Biochemist: The binder covers a largely helical, acid-rich face of a RelE/ParE family toxin from Dysgonomonas, plus an adjoining strand.

The target is MKVVYHRNVAEYLNELVDILYDKEYFGFKEFAYDYVDWIFEQIELSIHRKVKKQAPRHFEKYSQGLSYVVYKRNSNTSWYVFFLKQEDTYLIFYIGNNHNCAQYF

The starting nanobody is EVQLVESGGGLVQPGGSLRLSCAASGYTFSLYSMGWYRQAPGKGREFVAAIYSRGDTDYADSVKGRFTISRDNSKNTVYLQMNSLRAEDTAVYYCAAGLGRRLYNPYWGQGTQVTVSS

Modelled complex:
């Protein structure tokens, strides 16, 4: 199994580290890195075992025929990972949380 | 195609210094964390240092205070300045590029030999 991230996804996850770091005290930067590590680990370790669903039409702007999976971080936050599966490869086209994505479902 | 090319290895006496370079191409350098790893004969590959996309650094305890990682985004190059070298620093040093702190989906260089011997 192989996971490949679209450039825009890599940019977003990189920006997310910076956003989380700016909102934390000095000496707490590890929380931002740990958070983004968790996102990567969920995808890398388990995307092939998740029940996939068809993405709503809104997300077709990133690619046609996307599937998505949901990773619950805590009671208030879930992460949506949008992808195409081609053979044994998962191509990740978009990642967002429920605050970015819920209005389109 | 992503390419990472290390240089600057060699033979040095204990207490000496070396500067390793890693030239990168084929990707948007500023989006990636960069790291140095090393592998001594008969050992596993071990972490040495990382510099993240926003500039923060991290070091293995065994090299902290002696090694300095840096990057020049205008030259797509990462450096490892190694001072106060010891025999136990002898290894092949590999440059890596990856996403996030733990360098997910890493690209690896071919390695450069560093030998610290009297």
């Amino acid at each position: 199994m192989k996971v490949v991230y679209h450039r825009n996804v890599a940019e977003y996850l990189n920006e997310l580290v910076d956003i989380l770091y700016d909102k934390e005290y000095f000496g707490f930067k590890e929380f931002a890195y740990d958070y983004v590590d968790w996102i990567f680990e969920q995808i890398e370790l388990s995307i092939h075992r998740k029940v996939k669903k068809q993405a709503p039409r809104h997300f077709e702007k990133y690619s046609q025929g996307l599937s998505y999976v949901v990773y619950k971080r805590n009671s208030n936050t879930s992460w949506y990972v949008f992808f195409l599966k081609q053979e044994d490869t998962y191509l990740i086209f978009y990642i967002g949380n429920n605050h970015n994505c819920a209005q389109y479902f | 195609e992503v390419q990472l090319v290390e240089s600057g290895g060699g033979l040095v006496q204990p207490g000496g210094s070396l500067r390793l370079s890693c030239a990168a191409s084929g990707y948007t350098f500023s989006l990636y964390s960069m790291g140095w790893y090393r592998q001594a004969p008969g050992k596993g590959r071990e972490f040495v240092a990382a510099i993240y996309s926003r500039g923060d650094t991290d070091y293995a305890d065994s090299v902290k205070g002696r090694f300095t990682i840096s990057r020049d985004n205008s030259k797509n190059t990462v450096y490892l300045q190694m001072n106060s070298l010891r025999a136990e620093d002898t290894a092949v040093y590999y440059c890596a590029a990856g996403l996030g702190r733990r360098l997910y989906n890493p690209y690896w260089g071919q390695g450069t030999q560093v030998t610290v011997s009297s």

Structural biologist: These structures and outcomes come from computation, so real binding may differ. Numbering runs sequentially along each chain. Every replacement is in the binder, and the contact partners I name are the target's.

Biochemist: In CDR2, R54 packs against the target's D18 and forms a salt bridge with it. Should R54P be avoided?

Structural biologist: In this setting, yes: predicted binding drops. Proline only grazes Y33, perhaps too little to offset the lost contact and a stiffer loop. We keep the starting design.

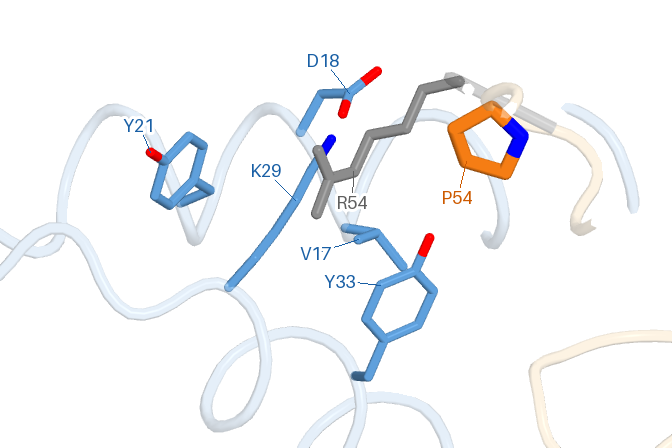
R54P near target D18 and Y33, with the old side chain gray, the new one orange and target residues blue. Throughout, dashed lines are the polar contacts of just the one model drawn; the discussion ignores those that don't recur across predictions.

Biochemist: In CDR3, R101 bridges to E30, D34 and D37 and rests against Y33. If we make R101K, do we lose affinity?

Structural biologist: No, we're predicted to gain it. Lysine keeps E30, D34 and Y33, and meets D37 through a backbone hydrogen bond instead. Binder R102 gains such a bond too, though binder Y104 loses its bond to E41. The slimmer cation may let the loop settle against the helix. This becomes the working design.

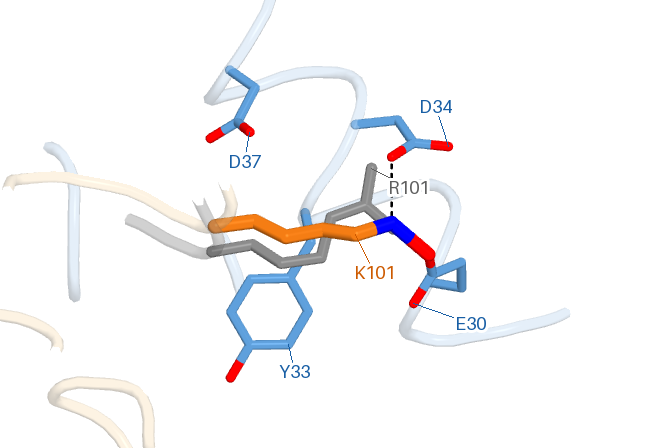
R101K with target E30, Y33, D34 and D37.

Biochemist: R102 now holds D37 through its backbone, while Y104 lies against D37, F40, E41 and E44. How does R102S+Y104F alter recognition?

Structural biologist: Modelled recognition improves, and both carry forward. Serine adds a side-chain hydrogen bond to D37, and phenylalanine keeps tyrosine's packing. The hydroxyl at 104 seems dispensable, but I can't apportion the credit.

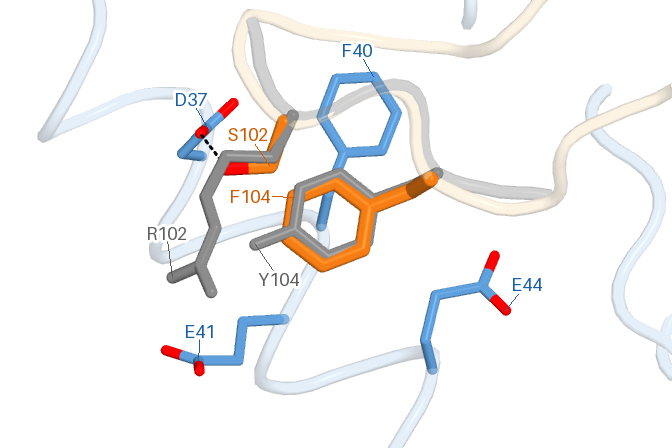
R102S+Y104F with target D37, F40, E41 and E44.

Biochemist: K101 pairs with E30 and D34, and F104 covers the patch around F40. What's the verdict on K101D+F104L?

Structural biologist: Very unfavourable: predicted binding is far weaker, with no reliable docking. Aspartate among acids probably meets repulsion, though the smaller leucine may contribute.

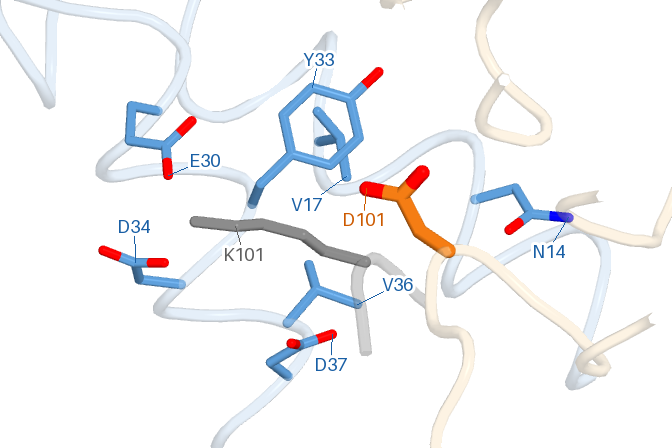
K101D laid onto the earlier design's pose, near target E30, Y33, D34 and D37.

Biochemist: R54 currently touches N14 and E15 and bridges to D18. Good or bad for binding: R54G?

Structural biologist: Neither; the prediction is about level. Glycine makes no lasting contact, and binder F104 loses E44. The D18 bridge therefore looks expendable, perhaps because exposed ion pairs compete with water. The working design stands.

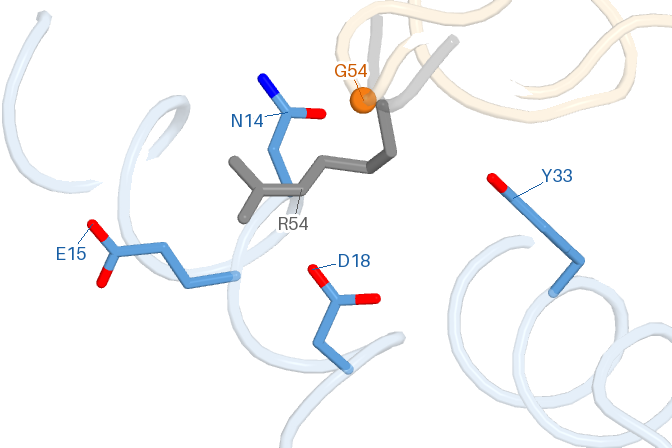
R54G with target N14, E15 and D18.

Biochemist: Alongside R54's contact with D18, L99 packs on Y5 and F40, and N105 hydrogen-bonds to V3's backbone. Should R54Q+L99I+N105L be avoided?

Structural biologist: Yes, expected binding drops sharply, and the binder's placement becomes uncertain. Isoleucine's branching might fit poorly against the aromatics, and leucine can't make asparagine's bond, but no replacement is isolated here.

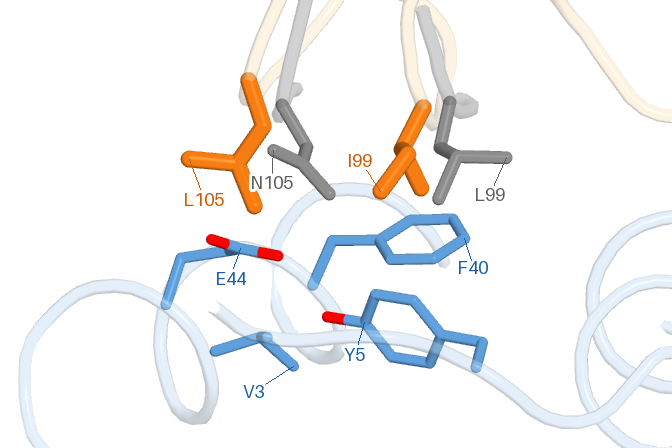
L99I+N105L laid onto the earlier design's pose, near target V3, Y5, F40 and E44.

Biochemist: F104's ring spans D37, F40, E41 and E44. If we make F104L alone, do we lose affinity?

Structural biologist: Yes, predicted affinity falls. Leucine loses D37, while binder L31 shifts from R7, E11 and N14 toward Y5 and F40. A broad ring probably seats the binder better, so phenylalanine stays.

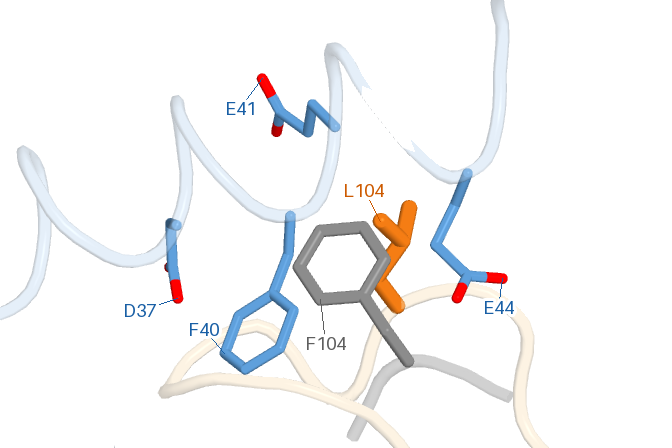
F104L with target D37, F40, E41 and E44.

Biochemist: N105 bonds to the strand backbone at V3. How does N105L by itself alter recognition?

Structural biologist: Recognition worsens in the model. Leucine packs on V3 and E44, but that apparently doesn't repay the lost hydrogen bond. A strand's available backbone groups favour a polar partner.

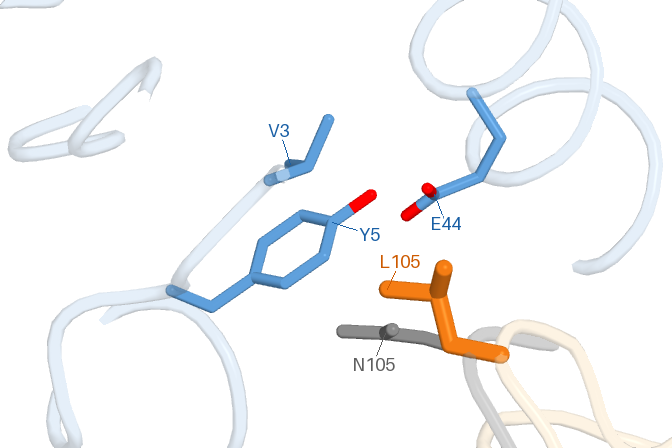
N105L with target V3, Y5 and E44.

Biochemist: In CDR1, L31 touches R7, A10 and E11, and its backbone bonds to N14. R54 reaches D18, and K101 reaches E30 and D34. What's the verdict on L31G+R54G+K101R?

Structural biologist: Strongly unfavourable in the prediction, with no dependable arrangement of the complex. R54G alone is neutral, so suspicion falls on removing leucine's packing, restoring the less favoured arginine, or the combination.

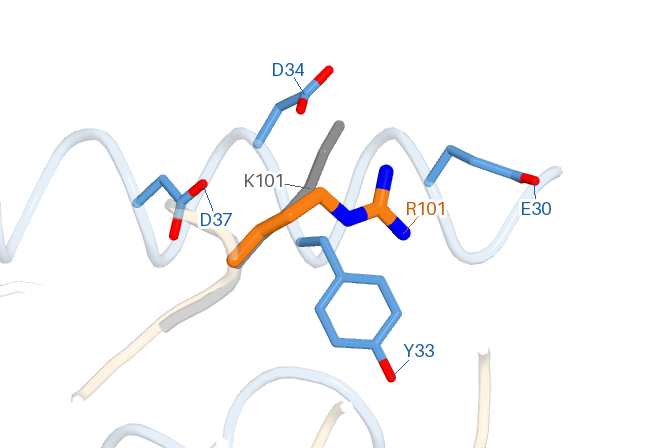
K101R with target E30, Y33, D34 and D37.

Biochemist: K101 lies along Y33, with its charge at E30 and D34. Good or bad for binding: K101H?

Structural biologist: Very bad, as computed; the binder finds no convincing position. Histidine is shorter and mostly uncharged at neutral pH, so it probably can't sustain those salt bridges.

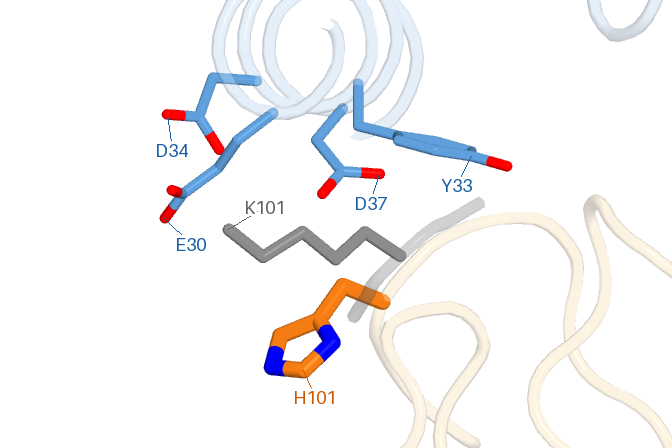
K101H with target E30, Y33, D34 and D37.

Biochemist: G100 only brushes D37 and F40, and Y107 scarcely meets the target's K2. Should G100Y+Y107L be avoided?

Structural biologist: Yes, predicted binding drops steeply, leaving the docking unresolved. A ring may not fit where glycine sits, though I can't exclude an effect of Y107L.

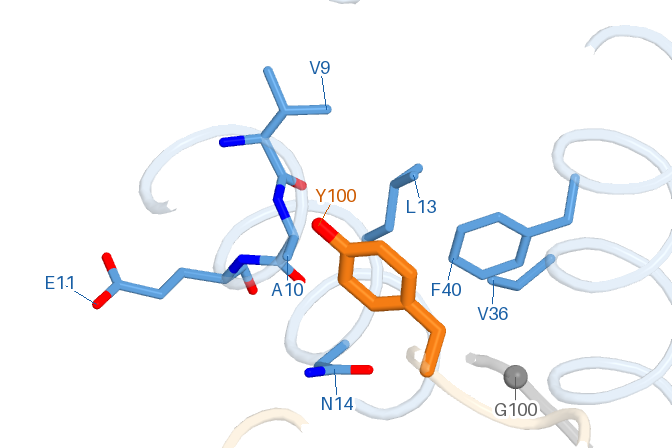
G100Y laid onto the earlier design's pose, near target A10, N14, V36 and F40.

Biochemist: Take that same glycine beside D37 and F40. If we make only G100H, do we lose affinity?

Structural biologist: Yes, expected affinity falls a long way, and no trustworthy complex emerges. Glycine's slight contacts don't explain that. The loop may need its small size or its unusual backbone freedom.

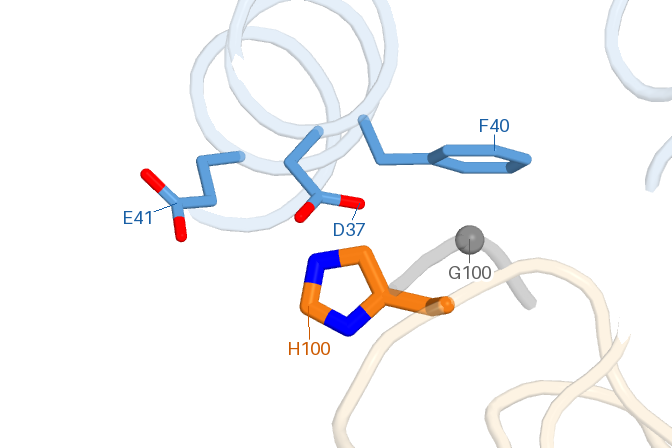
G100H with target D37, F40 and E41.

Biochemist: Besides its salt bridges, K101 packs against Y33. How does K101Y alter recognition?

Structural biologist: Modelled recognition worsens greatly, with no well-defined binding mode. Any stacking on Y33 seems unable to substitute for a positive charge between E30 and D34. Lysine stays.

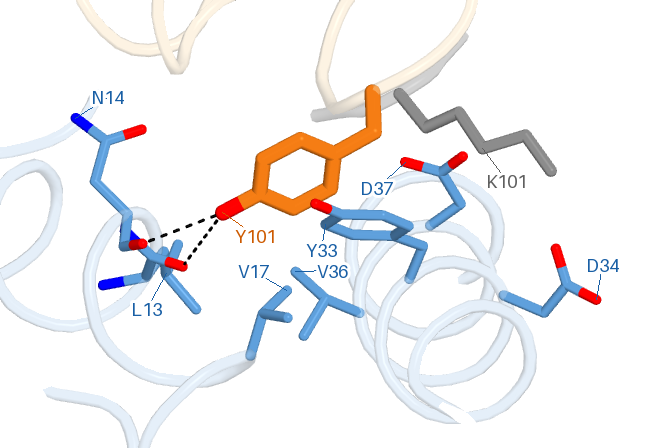
K101Y with target Y33, D34 and D37.

Biochemist: F104 still rests on D37, F40, E41 and E44. What's the verdict on F104W?

Structural biologist: Favourable: predicted binding improves. Tryptophan keeps F40, E41 and E44, extends to L45 and hydrogen-bonds to D37. Binder K101 also packs on D37, although binder L31 loses R7 and R54 loses E15. The larger ring and its NH donor plausibly suit this partly greasy, partly acidic patch. It joins the working design.

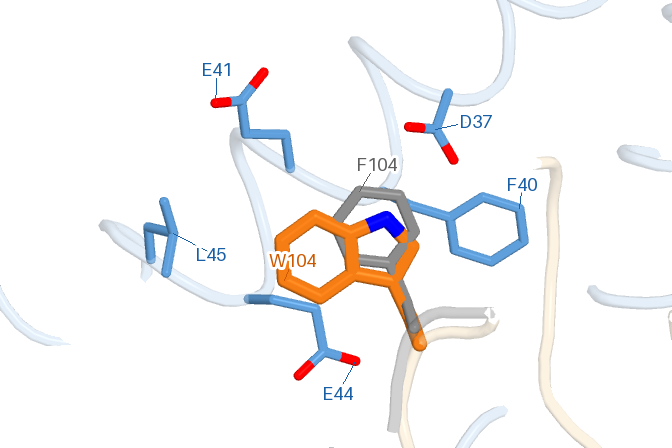
F104W with target D37, F40, E41, E44 and L45.

Biochemist: T28 hardly reaches R7, S53 hydrogen-bonds to N14, and R54 touches N14 and bridges to D18. Good or bad for binding: T28V+S53A+R54P?

Structural biologist: Good, by the prediction, and all are carried forward. Valine remains peripheral, alanine packs on N14, and proline nestles against N14, V17 and Y33. Binder L31 regains R7. Compact nonpolar packing may be replacing dispensable polar contacts. R54P alone scores worse in the starting design, so context seems to matter, and no single replacement gets the credit.

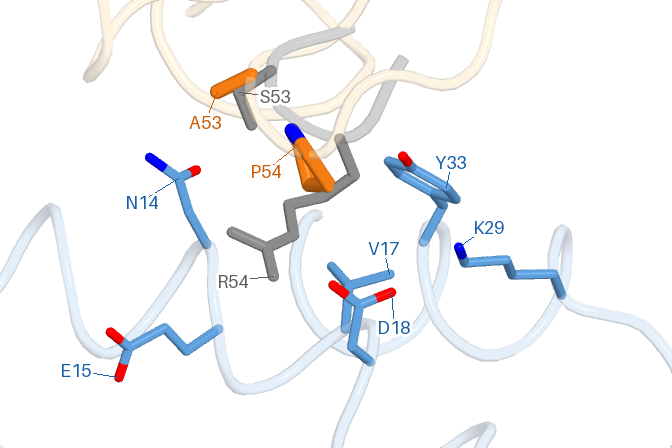
S53A+R54P with target N14, V17, D18 and Y33.

Biochemist: D56 packs on K29 and Y33, with a salt bridge to the former and a hydrogen bond to the latter. N105 bonds to V3's backbone and E44. Should D56G+N105D be avoided?

Structural biologist: Yes, computed binding drops severely, and the pose is in doubt. Glycine removes K29's partner, while aspartate brings negative charge near E44 and lacks asparagine's side-chain donor. Either could be responsible.

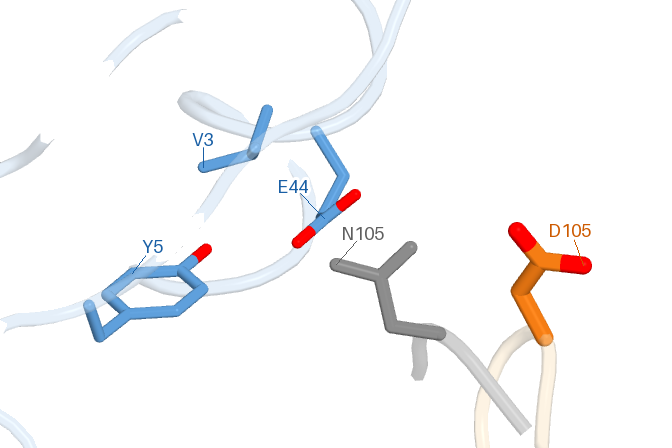
N105D laid onto the earlier design's pose, near target V3, Y5 and E44.

Biochemist: L31 packs on R7, A10 and E11, with its backbone bonded to N14. If we make L31V, do we lose affinity?

Structural biologist: No, predicted affinity is roughly kept. Valine retains A10 and the N14 bond, suggesting that reaching R7 and E11 adds little. The working design keeps leucine.

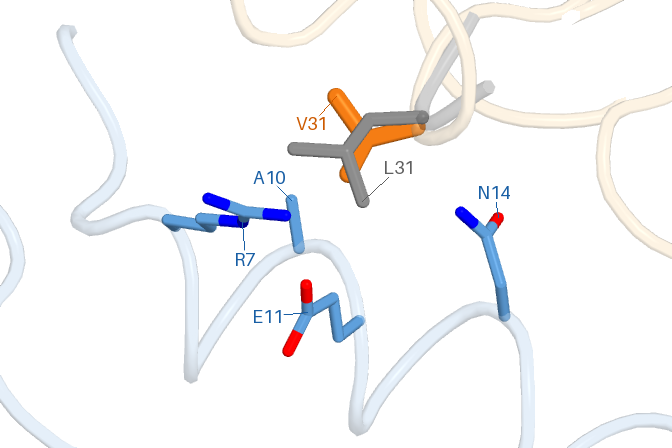
L31V with target R7, A10, E11 and N14.

Biochemist: Which design comes out best overall?

Structural biologist: The one carrying T28V+S53A+R54P+R101K+R102S+Y104W. It is predicted to bind far better than the start, with a confidently modelled interface.

Its sequence is EVQLVESGGGLVQPGGSLRLSCAASGYVFSLYSMGWYRQAPGKGREFVAAIYAPGDTDYADSVKGRFTISRDNSKNTVYLQMNSLRAEDTAVYYCAAGLGKSLWNPYWGQGTQVTVSS

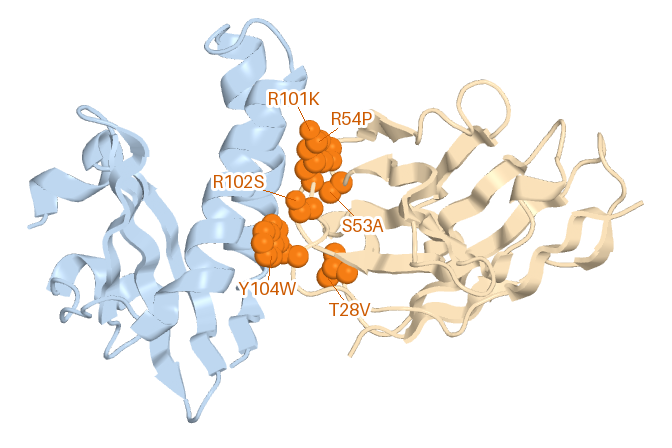
The final complex, with the target pale blue, the binder pale orange and side chains that differ from the start as orange spheres.

Biochemist: So what does this target want from a binder?

Structural biologist: The predictions favour a CDR3 fitted closely to the acidic helix: lysine at 101 for the target's E30 and D34, glycine at 100, and tryptophan at 104 spanning D37 to L45. Asparagine at 105 supplies hydrogen bonds to V3 and E44. Serine at 102 bonding to D37 and leucine at 99 against Y5 and F40 also belong to the favoured interface, though neither is tested alone.

In CDR2, the favoured design sets binder Y52, A53 and P54 against the target's N14, V17 and Y33, with D56 pairing with K29. The D18 salt bridge appears optional, and leucine or valine serves at 31. The predictions argue against rings or an acid at 101, bulk at 100, and leucine at 104 or 105. They also suggest judging proline at 54 together with the rest of the design.